# Nanobody design against a PIN domain-containing protein

The target is a PIN domain-containing protein from Thermodesulfobacteriota: MSDSRVFVDTNIFLYAALEDDFQQGKRAGAVNLLKGITDKLVYVNTQVLHEFYSIMLRHGASDEAIHDRLNAIIGETKVSVITVKTVKRCWDIRMKYRYNYWDCLILASALEHDCGILYTEDLQNGQIIEKTLKIVNPFVS

Starting nanobody, numbered sequentially along the chain: EVQLVESGGGLVQTGDSLRLSCAASGSGVNPYIMAWFRQAPGKQRELVARVRRGGPPEYADFAKVRFTISRDTAKQTVYLQMSSLRPEDTAVYYCAVTQFFGEYWGQGTQVTVSS

In silico complex, binder last:
């Protein structure tokens, strides 16, 4: 509802962190997005932290480098904890929308904190969830 | 945009002291880490020292005794006090900061220690 509260999905942070000459500018786009929202209340959840760690390890990042980036994310965002209430809301979203389960858990967290925007590549750009949360894919027009 | 302004490099003699500084400025500046790295000709870039927000200074082994890093959070500035300089300290010294959108590096400042 408020566009002053935004939720950022894992793939945005991954694009900003990973070197990939074949990403066709997605790194620059992710970095520019993150710079552009520093004045907002930026939310992530603990799933974002876990996914970031796991995927960065697969790409050969050291534990120390991953810790430094995650601690920066933790210090510059509101990290929501996934509770049983969050999980049950995720189930309701899954039944209603039939998205991938992990995307539903992200949506549940974003809705729980009254975020107006979810930045992600994985869902349909422009869709409005529960009349309050707009999906924005920063890599499409 | 985040900008790093480094100063304090130069030519000094063995045994001298030198103080490097690096100020981070721009919209959205709130570094988690402020650090100094160095790169001597033909060598790999190496950490000298760093300060994480709210954490104690951390040093490479070669720097523990002779160098002191400090951070002024109000000015978003990091300092490296180098004492008892040796010719092997000759390098380009780089300021680096880490925020959630990535690492950002200064242009580097040359420190040359003559014997």
């Amino acid at each position: 509802m408020s566009d002053s509260r935004v939720f950022v999905d894992t793939n945005i942070f991954l694009y900003a962190a990973l070197e990939d000459d074949f990403q066709q500018g997605k790194r620059a786009g992710a970095v520019n997005l993150l710079k552009g929202i520093t004045d907002k209340l930026v939310y992530v959840n603990t799933q974002v932290l876990h996914e970031f760690y796991s995927i960065m390890l697969r790409h050969g990042a050291s534990d120390e480098a991953i810790h430094d980036r995650l601690n920066a994310i933790i210090g510059e965002t509101k990290v929501s904890v996934i509770t049983v209430k969050t999980v049950k809301r995720c189930w309701d979203i899954r039944m209603k929308y039939r998205y991938n389960y992990w995307d539903c858990l992200i949506l549940a967290s974003a809705l729980e904190h009254d975020c107006g925007i979810l930045y992600t590549e994985d869902l349909q750009n422009g869709q409005i969830i529960e009349k309050t949360l707009k999906i924005v894919n920063p890599f499409v027009s | 945009e985040v900008q790093l302004v480094e100063s304090g490099g130069g030519l000094v003699q063995t045994g001298d002291s030198l103080r490097l500084s690096c100020a981070a400025s721009g919209s959205g500046v709130n570094p988690y880490i402020m650090a100094w790295f160095r790169q001597a000709p033909g060598k790999q870039r190496e950490l000298v020292a760093r300060v994480r927000r709210g954490g104690p200074p951390e040093y490479a082994d070669f720097a523990k005794v002779r160098f002191t890093i400090s951070r002024d959070t109000a000015k978003q500035t990091v300092y490296l006090q180098m004492s008892s300089l040796r010719p092997e300290d000759t390098a380009v010294y780089y300021c680096a900061v880490t925020q959630f959108f990535g690492e950002y590096w200064g242009q580097g400042t040359q420190v040359t220690v003559s014997s």

All structures and binding effects here are computed, and none is measured.

## The CDR1 and CDR3 aromatics and their neighbours

Round 1. Where Y32F+F100Y is made, predicted affinity climbs sharply. In CDR3, Tyr100 keeps the old ring's contacts with target Leu34, Thr38, Ile73, Glu76 and Thr77, including a backbone hydrogen bond to Glu76. It trades target Ala72 for Phe13 and adds a hydrogen bond to the Leu34 backbone, plausibly anchoring its hydroxyl in a largely nonpolar site.

In CDR1, Phe32 gives up a hydrogen bond to target Asn71 but extends its packing from Asn71 and Ala72 to Gly75 and Glu76. Binder Arg52 leaves its salt bridge with target Asp68 and rests on Asn71, and binder Gln99 loses its hydrogen bond to target Glu76. Neither edit can be credited alone, and both carry forward in the current lead.

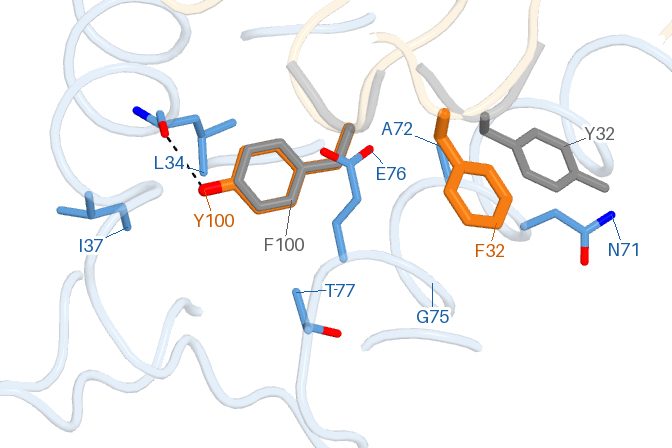
Y32F+F100Y near target Leu34, Asn71, Gly75 and Glu76, with old side chains gray, new ones orange and target residues blue. Throughout, dashed lines are the polar contacts of just the one model drawn; some don't hold up in repeat predictions, and the text doesn't count them.

Round 2. When it comes to I33L+R50K, modelled binding gets worse. Binder Leu33 still lies against target Asp68, and binder Lys50 keeps the arginine's salt bridge to it. The differences lie elsewhere: binder Phe32 loses target Glu76, binder Arg52 loses target Asn71, and binder Tyr100 gains target Ala72 but drops its backbone hydrogen bond to Glu76. This suggests that conservative edits can shift how the neighbouring rings sit. The pair is not kept.

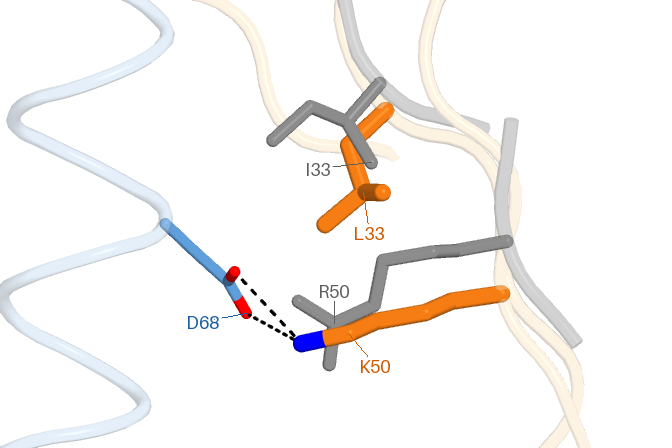
I33L+R50K beside target Asp68.

Round 3. The computed effect of T98D+Y104L on binding is detrimental. Like the threonine, binder Asp98 only skims target Asp68, Arg69 and Ala72, but it also nears Glu76, so its charge may be repelled by the two acids. Binder Leu104 loses the tyrosine's faint contact with target Val31. Binder Phe32 lets go of target Gly75 and Glu76, and the salt bridge to target Asp68 passes from binder Arg50 to Arg52. The current lead stands.

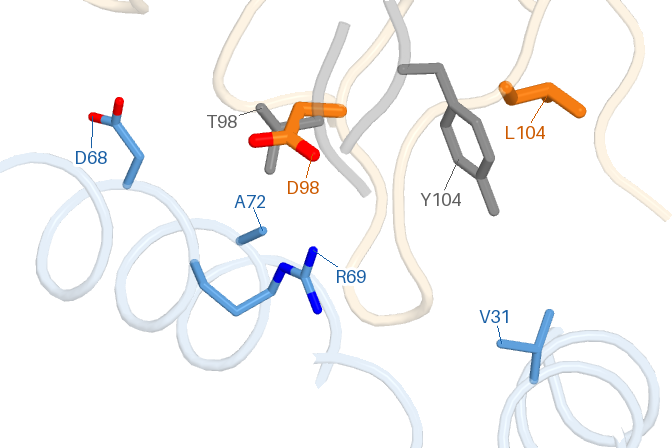
T98D+Y104L with target Val31, Asp68, Arg69 and Ala72.

## The site around target Phe13, Leu34 and Ile73

Round 4. Following Y100E+Y104K, the target is expected to be bound far worse than by the current lead. The variant cannot be placed reliably, so its contacts are unknown. Glutamate at binder position 100 would put a charge where the ring meets target Phe13, Leu34 and Ile73. That seems costlier than losing binder Tyr104, which only grazes target Val31.

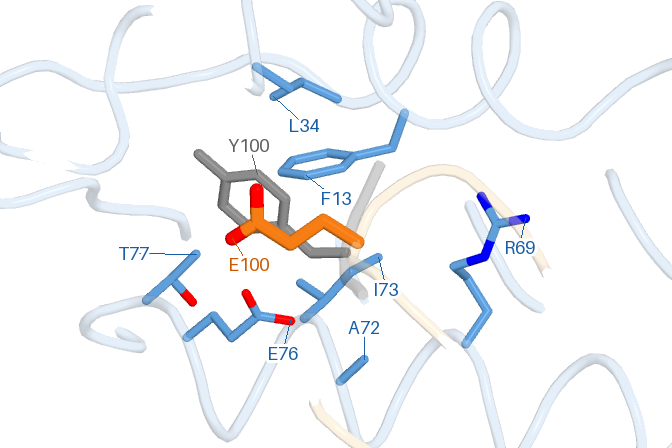
Y100E laid onto the earlier design's pose, among target Phe13, Leu34, Ile73 and Glu76.

Round 5. Y100H+Y104I yields a binder predicted to grip the target far less firmly than the current lead does. No dependable binding geometry emerges. Histidine keeps a ring at binder position 100, but a smaller, more polar one that may not both fill the site and reach the backbone of target Leu34. The edit at binder position 104 may also contribute.

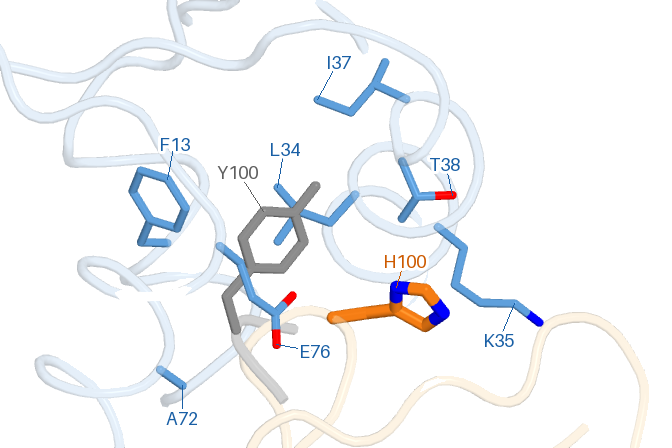
Y100H with target Phe13, Leu34, Thr38 and Glu76.

Round 6. Where T98Y+Y100A is made, computed affinity falls steeply, and the binder's placement becomes uncertain. Alanine removes the ring and hydroxyl of binder Tyr100. A tyrosine at binder position 98, where threonine sits lightly by target Asp68, Arg69 and Ala72, apparently does not make up for them.

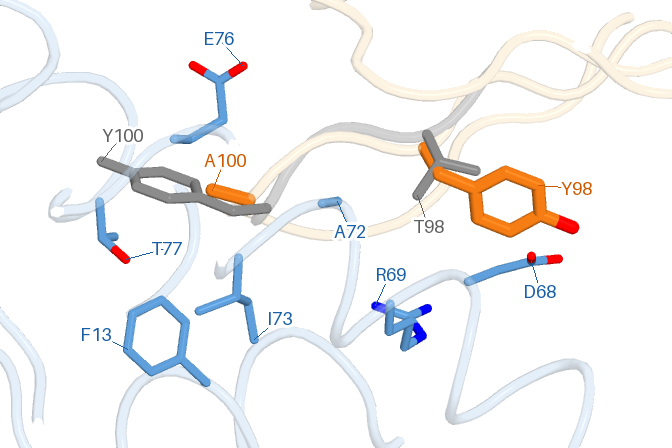
T98Y+Y100A with target Phe13, Asp68, Arg69 and Ile73.

Round 7. With R53S+Y100F, predicted binding gets much worse, and the complex is too uncertain to interpret. Serine cannot make the salt bridge from binder Arg53 to target Glu76, and binder Phe100 has no hydroxyl to offer target Leu34. The starting design docks with phenylalanine here, so the missing hydroxyl may not be the whole explanation. Nothing from rounds 4 to 7 is kept.

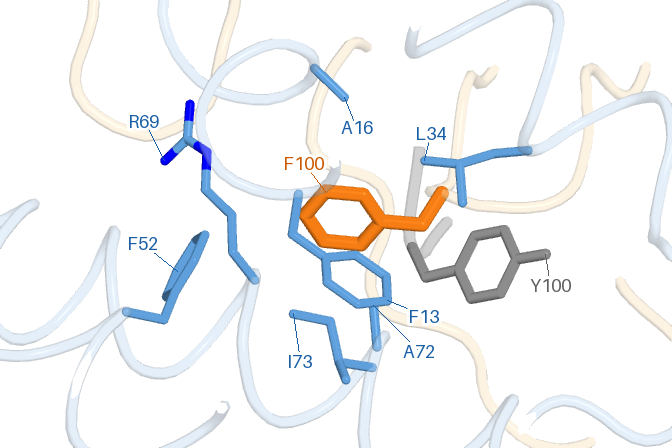
Y100F among target Phe13, Ala16, Leu34, Phe52 and Ile73.

## The helix from target Asp68 to Glu76 and the adjoining nonpolar patch

Round 8. The modelled effect of R50H+Q99K on binding is strongly detrimental. Histidine at binder position 50 is short and mostly uncharged, probably a poor substitute in the salt bridge to target Asp68. Binder Gln99 brushes target Arg69, Ala72 and Glu76, so lysine there would meet both charges. Without a trustworthy structure, neither idea can be checked.

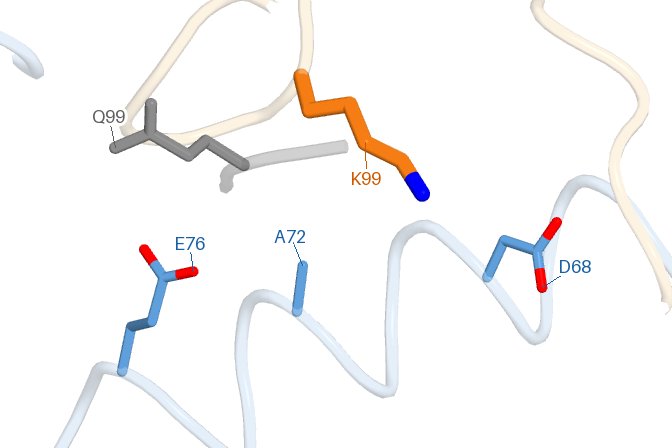
Q99K near target Asp68, Ala72 and Glu76.

Round 9. Following N30V+F32G, the target is predicted to be held much more weakly than by the current lead, with no settled orientation. Glycine removes the binder ring that covers target Asn71, Ala72, Gly75 and Glu76, and it may loosen CDR1. Binder Asn30 has only a marginal contact with target Glu76 to lose.

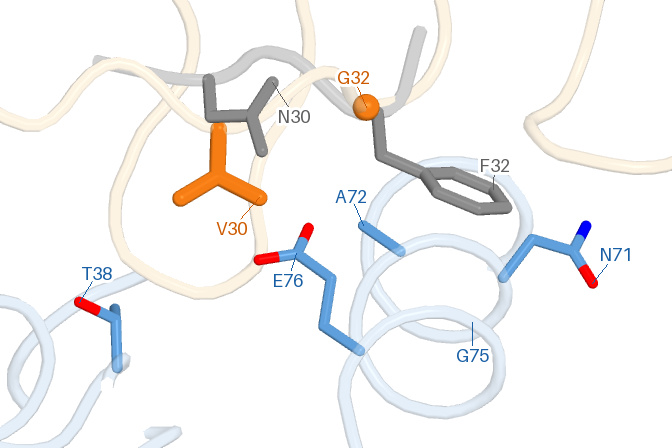
N30V+F32G with target Asn71, Ala72, Gly75 and Glu76.

Round 10. F101P+G102E gives a binder expected to grip far less firmly than the current lead. Its contacts cannot be assigned. Binder Phe101 normally lies across target Val31, Leu34 and Lys35, while binder Gly102 just reaches target Arg69. Adding proline and removing glycine could reshape CDR3, on top of the lost aromatic surface.

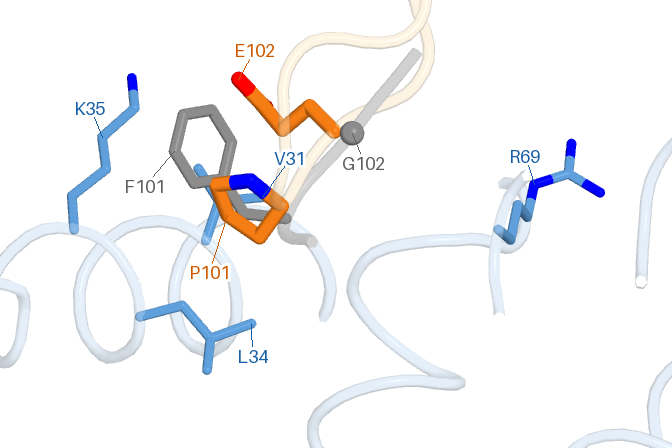
F101P+G102E with target Val31, Leu34, Lys35 and Arg69.

Round 11. Where S27T+Y100A is made, predicted affinity drops heavily, again without a reliable complex. Binder Ser27 hardly meets target Lys35, and threonine is a mild change. As in round 6, the likelier cause is that a methyl group cannot fill the space of binder Tyr100.

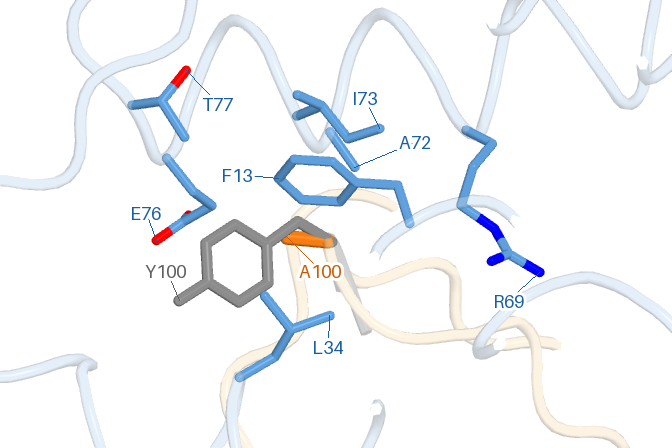
Y100A with target Phe13, Leu34, Ile73 and Thr77.

Round 12. When it comes to F32Y+G102D, computed binding gets far worse, and no clear docking results. Tyrosine at binder position 32 restores the starting residue, which hydrogen bonds to target Asn71 in that design. Aspartate at binder position 102 might pair with target Arg69, but could also strain a turn that relies on glycine. The two effects cannot be separated.

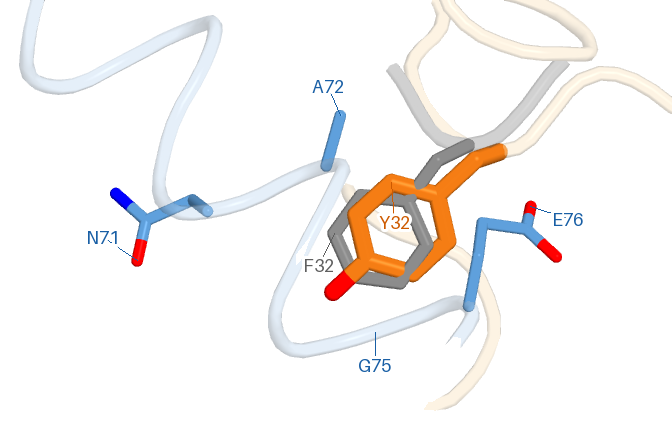
F32Y beside target Asn71, Ala72, Gly75 and Glu76.

Round 13. The predicted effect of F32N+T98D on binding is severely detrimental. Binder Asn32 retains only a glancing contact with target Asn71 in place of the ring's broad packing, and binder Asp98 again approaches target Asp68 and Glu76. Binder Arg52 leaves target Asn71 and takes over the Asp68 salt bridge from binder Arg50, while binder Gln99 regains its hydrogen bond to target Glu76. The loss exceeds that of round 3, which shares T98D, suggesting that the missing ring matters. Rounds 8 to 13 leave the current lead unchanged.

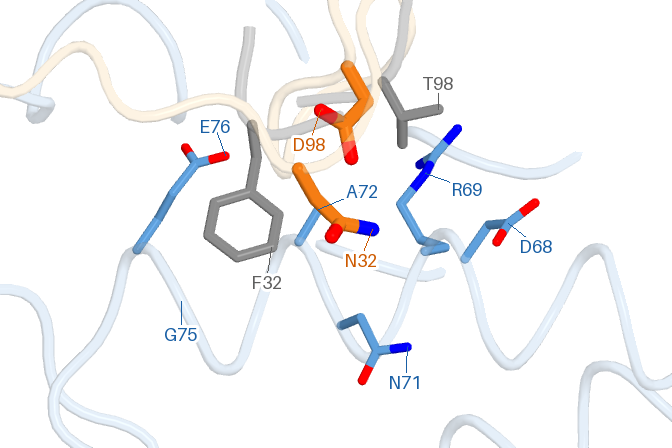
F32N+T98D with target Asp68, Arg69, Asn71 and Glu76.

## CDR2, binder Ile33 and the aromatic contacts

Round 14. Following I33H+R52N, the target is expected to be bound far worse than by the current lead. The edits replace binder Ile33, which rests on target Asp68, and binder Arg52, which rests on target Asn71. Histidine may fit poorly in the isoleucine's space, but the modelled arrangement is too doubtful to tell. Both edits are dropped.

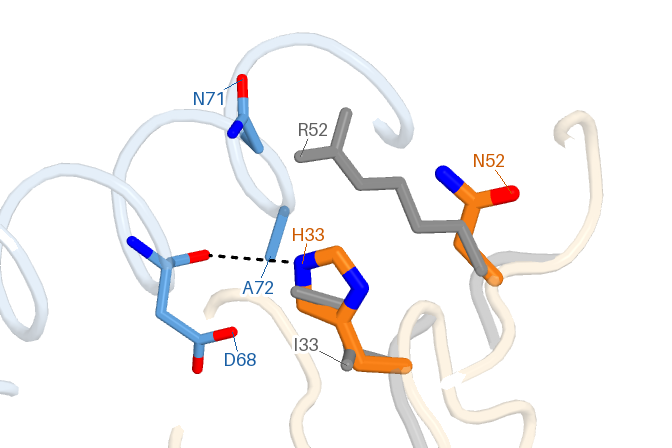
I33H+R52N near target Asp68, Asn71 and Ala72.

Round 15. R53M+Y100K yields a binder with a much weaker computed grip than the current lead's and no well-defined position on the target. Methionine lacks the charge that pairs binder Arg53 with target Glu76. Lysine at binder position 100 would bring a charge among nonpolar side chains, and together with round 4 this suggests that neither sign suits the site. The current lead stands.

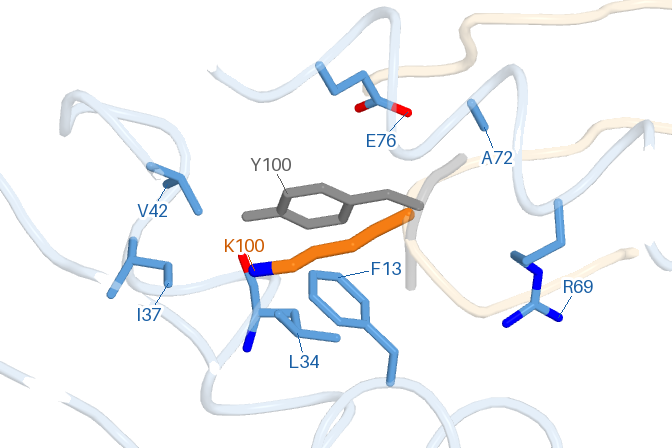
Y100K laid onto the earlier design's pose, with target Phe13, Leu34, Ile37 and Glu76.

Round 16. Where R50K+R52S is made, predicted affinity climbs. Binder Lys50 preserves the salt bridge to target Asp68, while binder Ser52 gives up the arginine's contact with target Asn71 and makes no lasting one of its own. The contacts do not explain the gain, although less crowding of long, positive side chains is one possibility. R50K also appears in round 2, so the accompanying edit seems to matter. Both edits join the current lead.

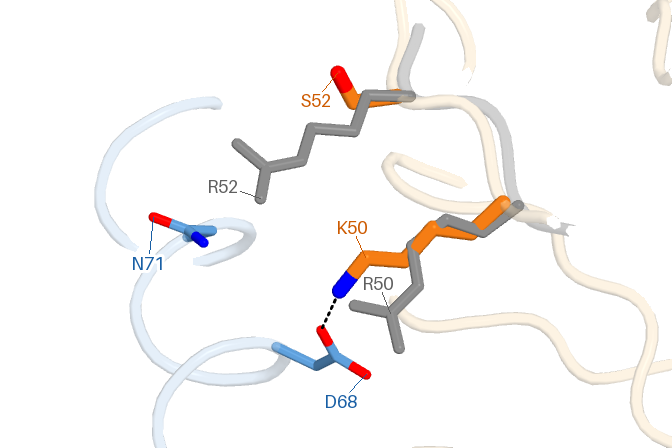
R50K+R52S beside target Asp68 and Asn71.

Round 17. With F32Q+Y100R, modelled binding gets much worse, and no credible complex forms. Flexible polar side chains replace two binder rings, one lying along the target helix from Asn71 to Glu76 and the other reaching target Phe13 and Leu34. Lost packing is the probable cause, and neither edit is kept.

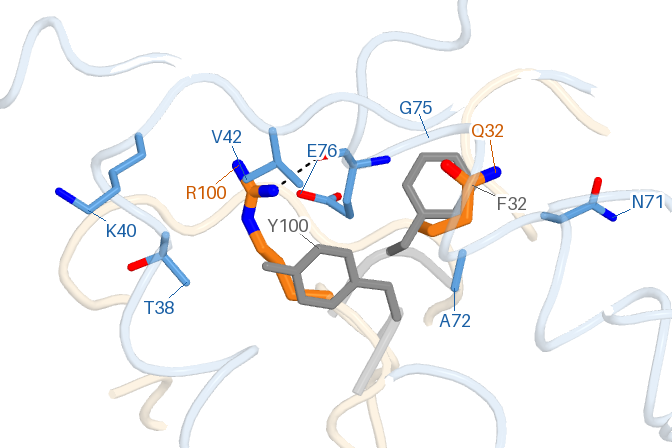
F32Q+Y100R with target Thr38, Val42, Asn71 and Glu76.

Round 18. The computed effect of I33V+Y104H on binding is strongly detrimental. Binder Val33, one carbon smaller than isoleucine, now only brushes target Asp68, and binder His104 loses the tyrosine's light touch on target Val31. Such small contact changes do not readily explain so large a drop. The pair is discarded.

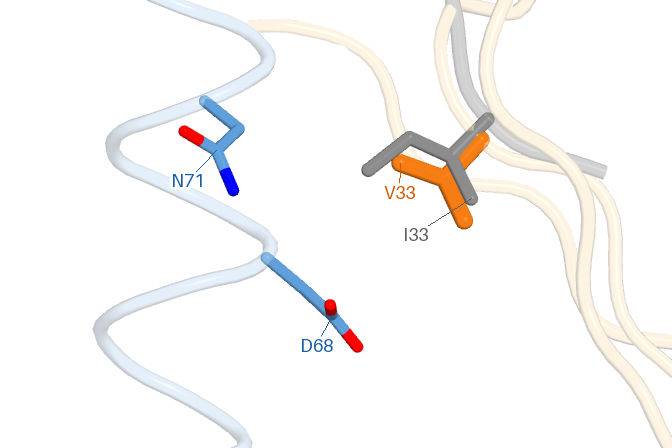
I33V near target Asp68 and Asn71.

## The whole interface

The best design comes from round 16 and carries Y32F+R50K+R52S+F100Y. It is predicted to bind far better than the start, and its interface is modelled with confidence.

Final nanobody: EVQLVESGGGLVQTGDSLRLSCAASGSGVNPFIMAWFRQAPGKQRELVAKVSRGGPPEYADFAKVRFTISRDTAKQTVYLQMSSLRPEDTAVYYCAVTQYFGEYWGQGTQVTVSS

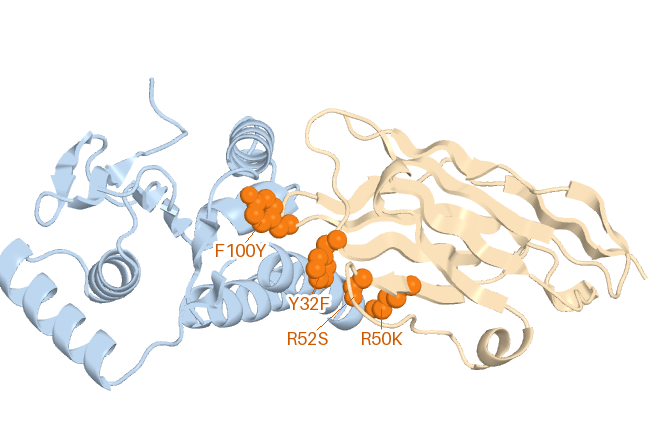
The final complex, with the target pale blue, the binder pale orange and the side chains that differ from the start as orange spheres.

The predictions favor an interface carried by aromatic rings on the binder. Tyr100 fills the site around target Phe13, Leu34 and Ile73 and hydrogen bonds to the Leu34 backbone. Binder Phe32 covers target Asn71, Ala72, Gly75 and Glu76, and binder Phe101 covers target Val31, Leu34 and Lys35. Facing target Asp68, the favored binder residues are isoleucine at 33 and a positive charge at 50, best as lysine paired with serine at 52. Binder Thr98 rests against target Arg69 in the final design.

The predictions argue against small or charged residues at binder position 100, glycine or polar amides at 32, and aspartate at 98. They also favor leaving binder Ile33, Arg53, Phe101, Gly102 and Tyr104 alone. Every edit is tested as half of a pair, so each preference for a single position remains an inference.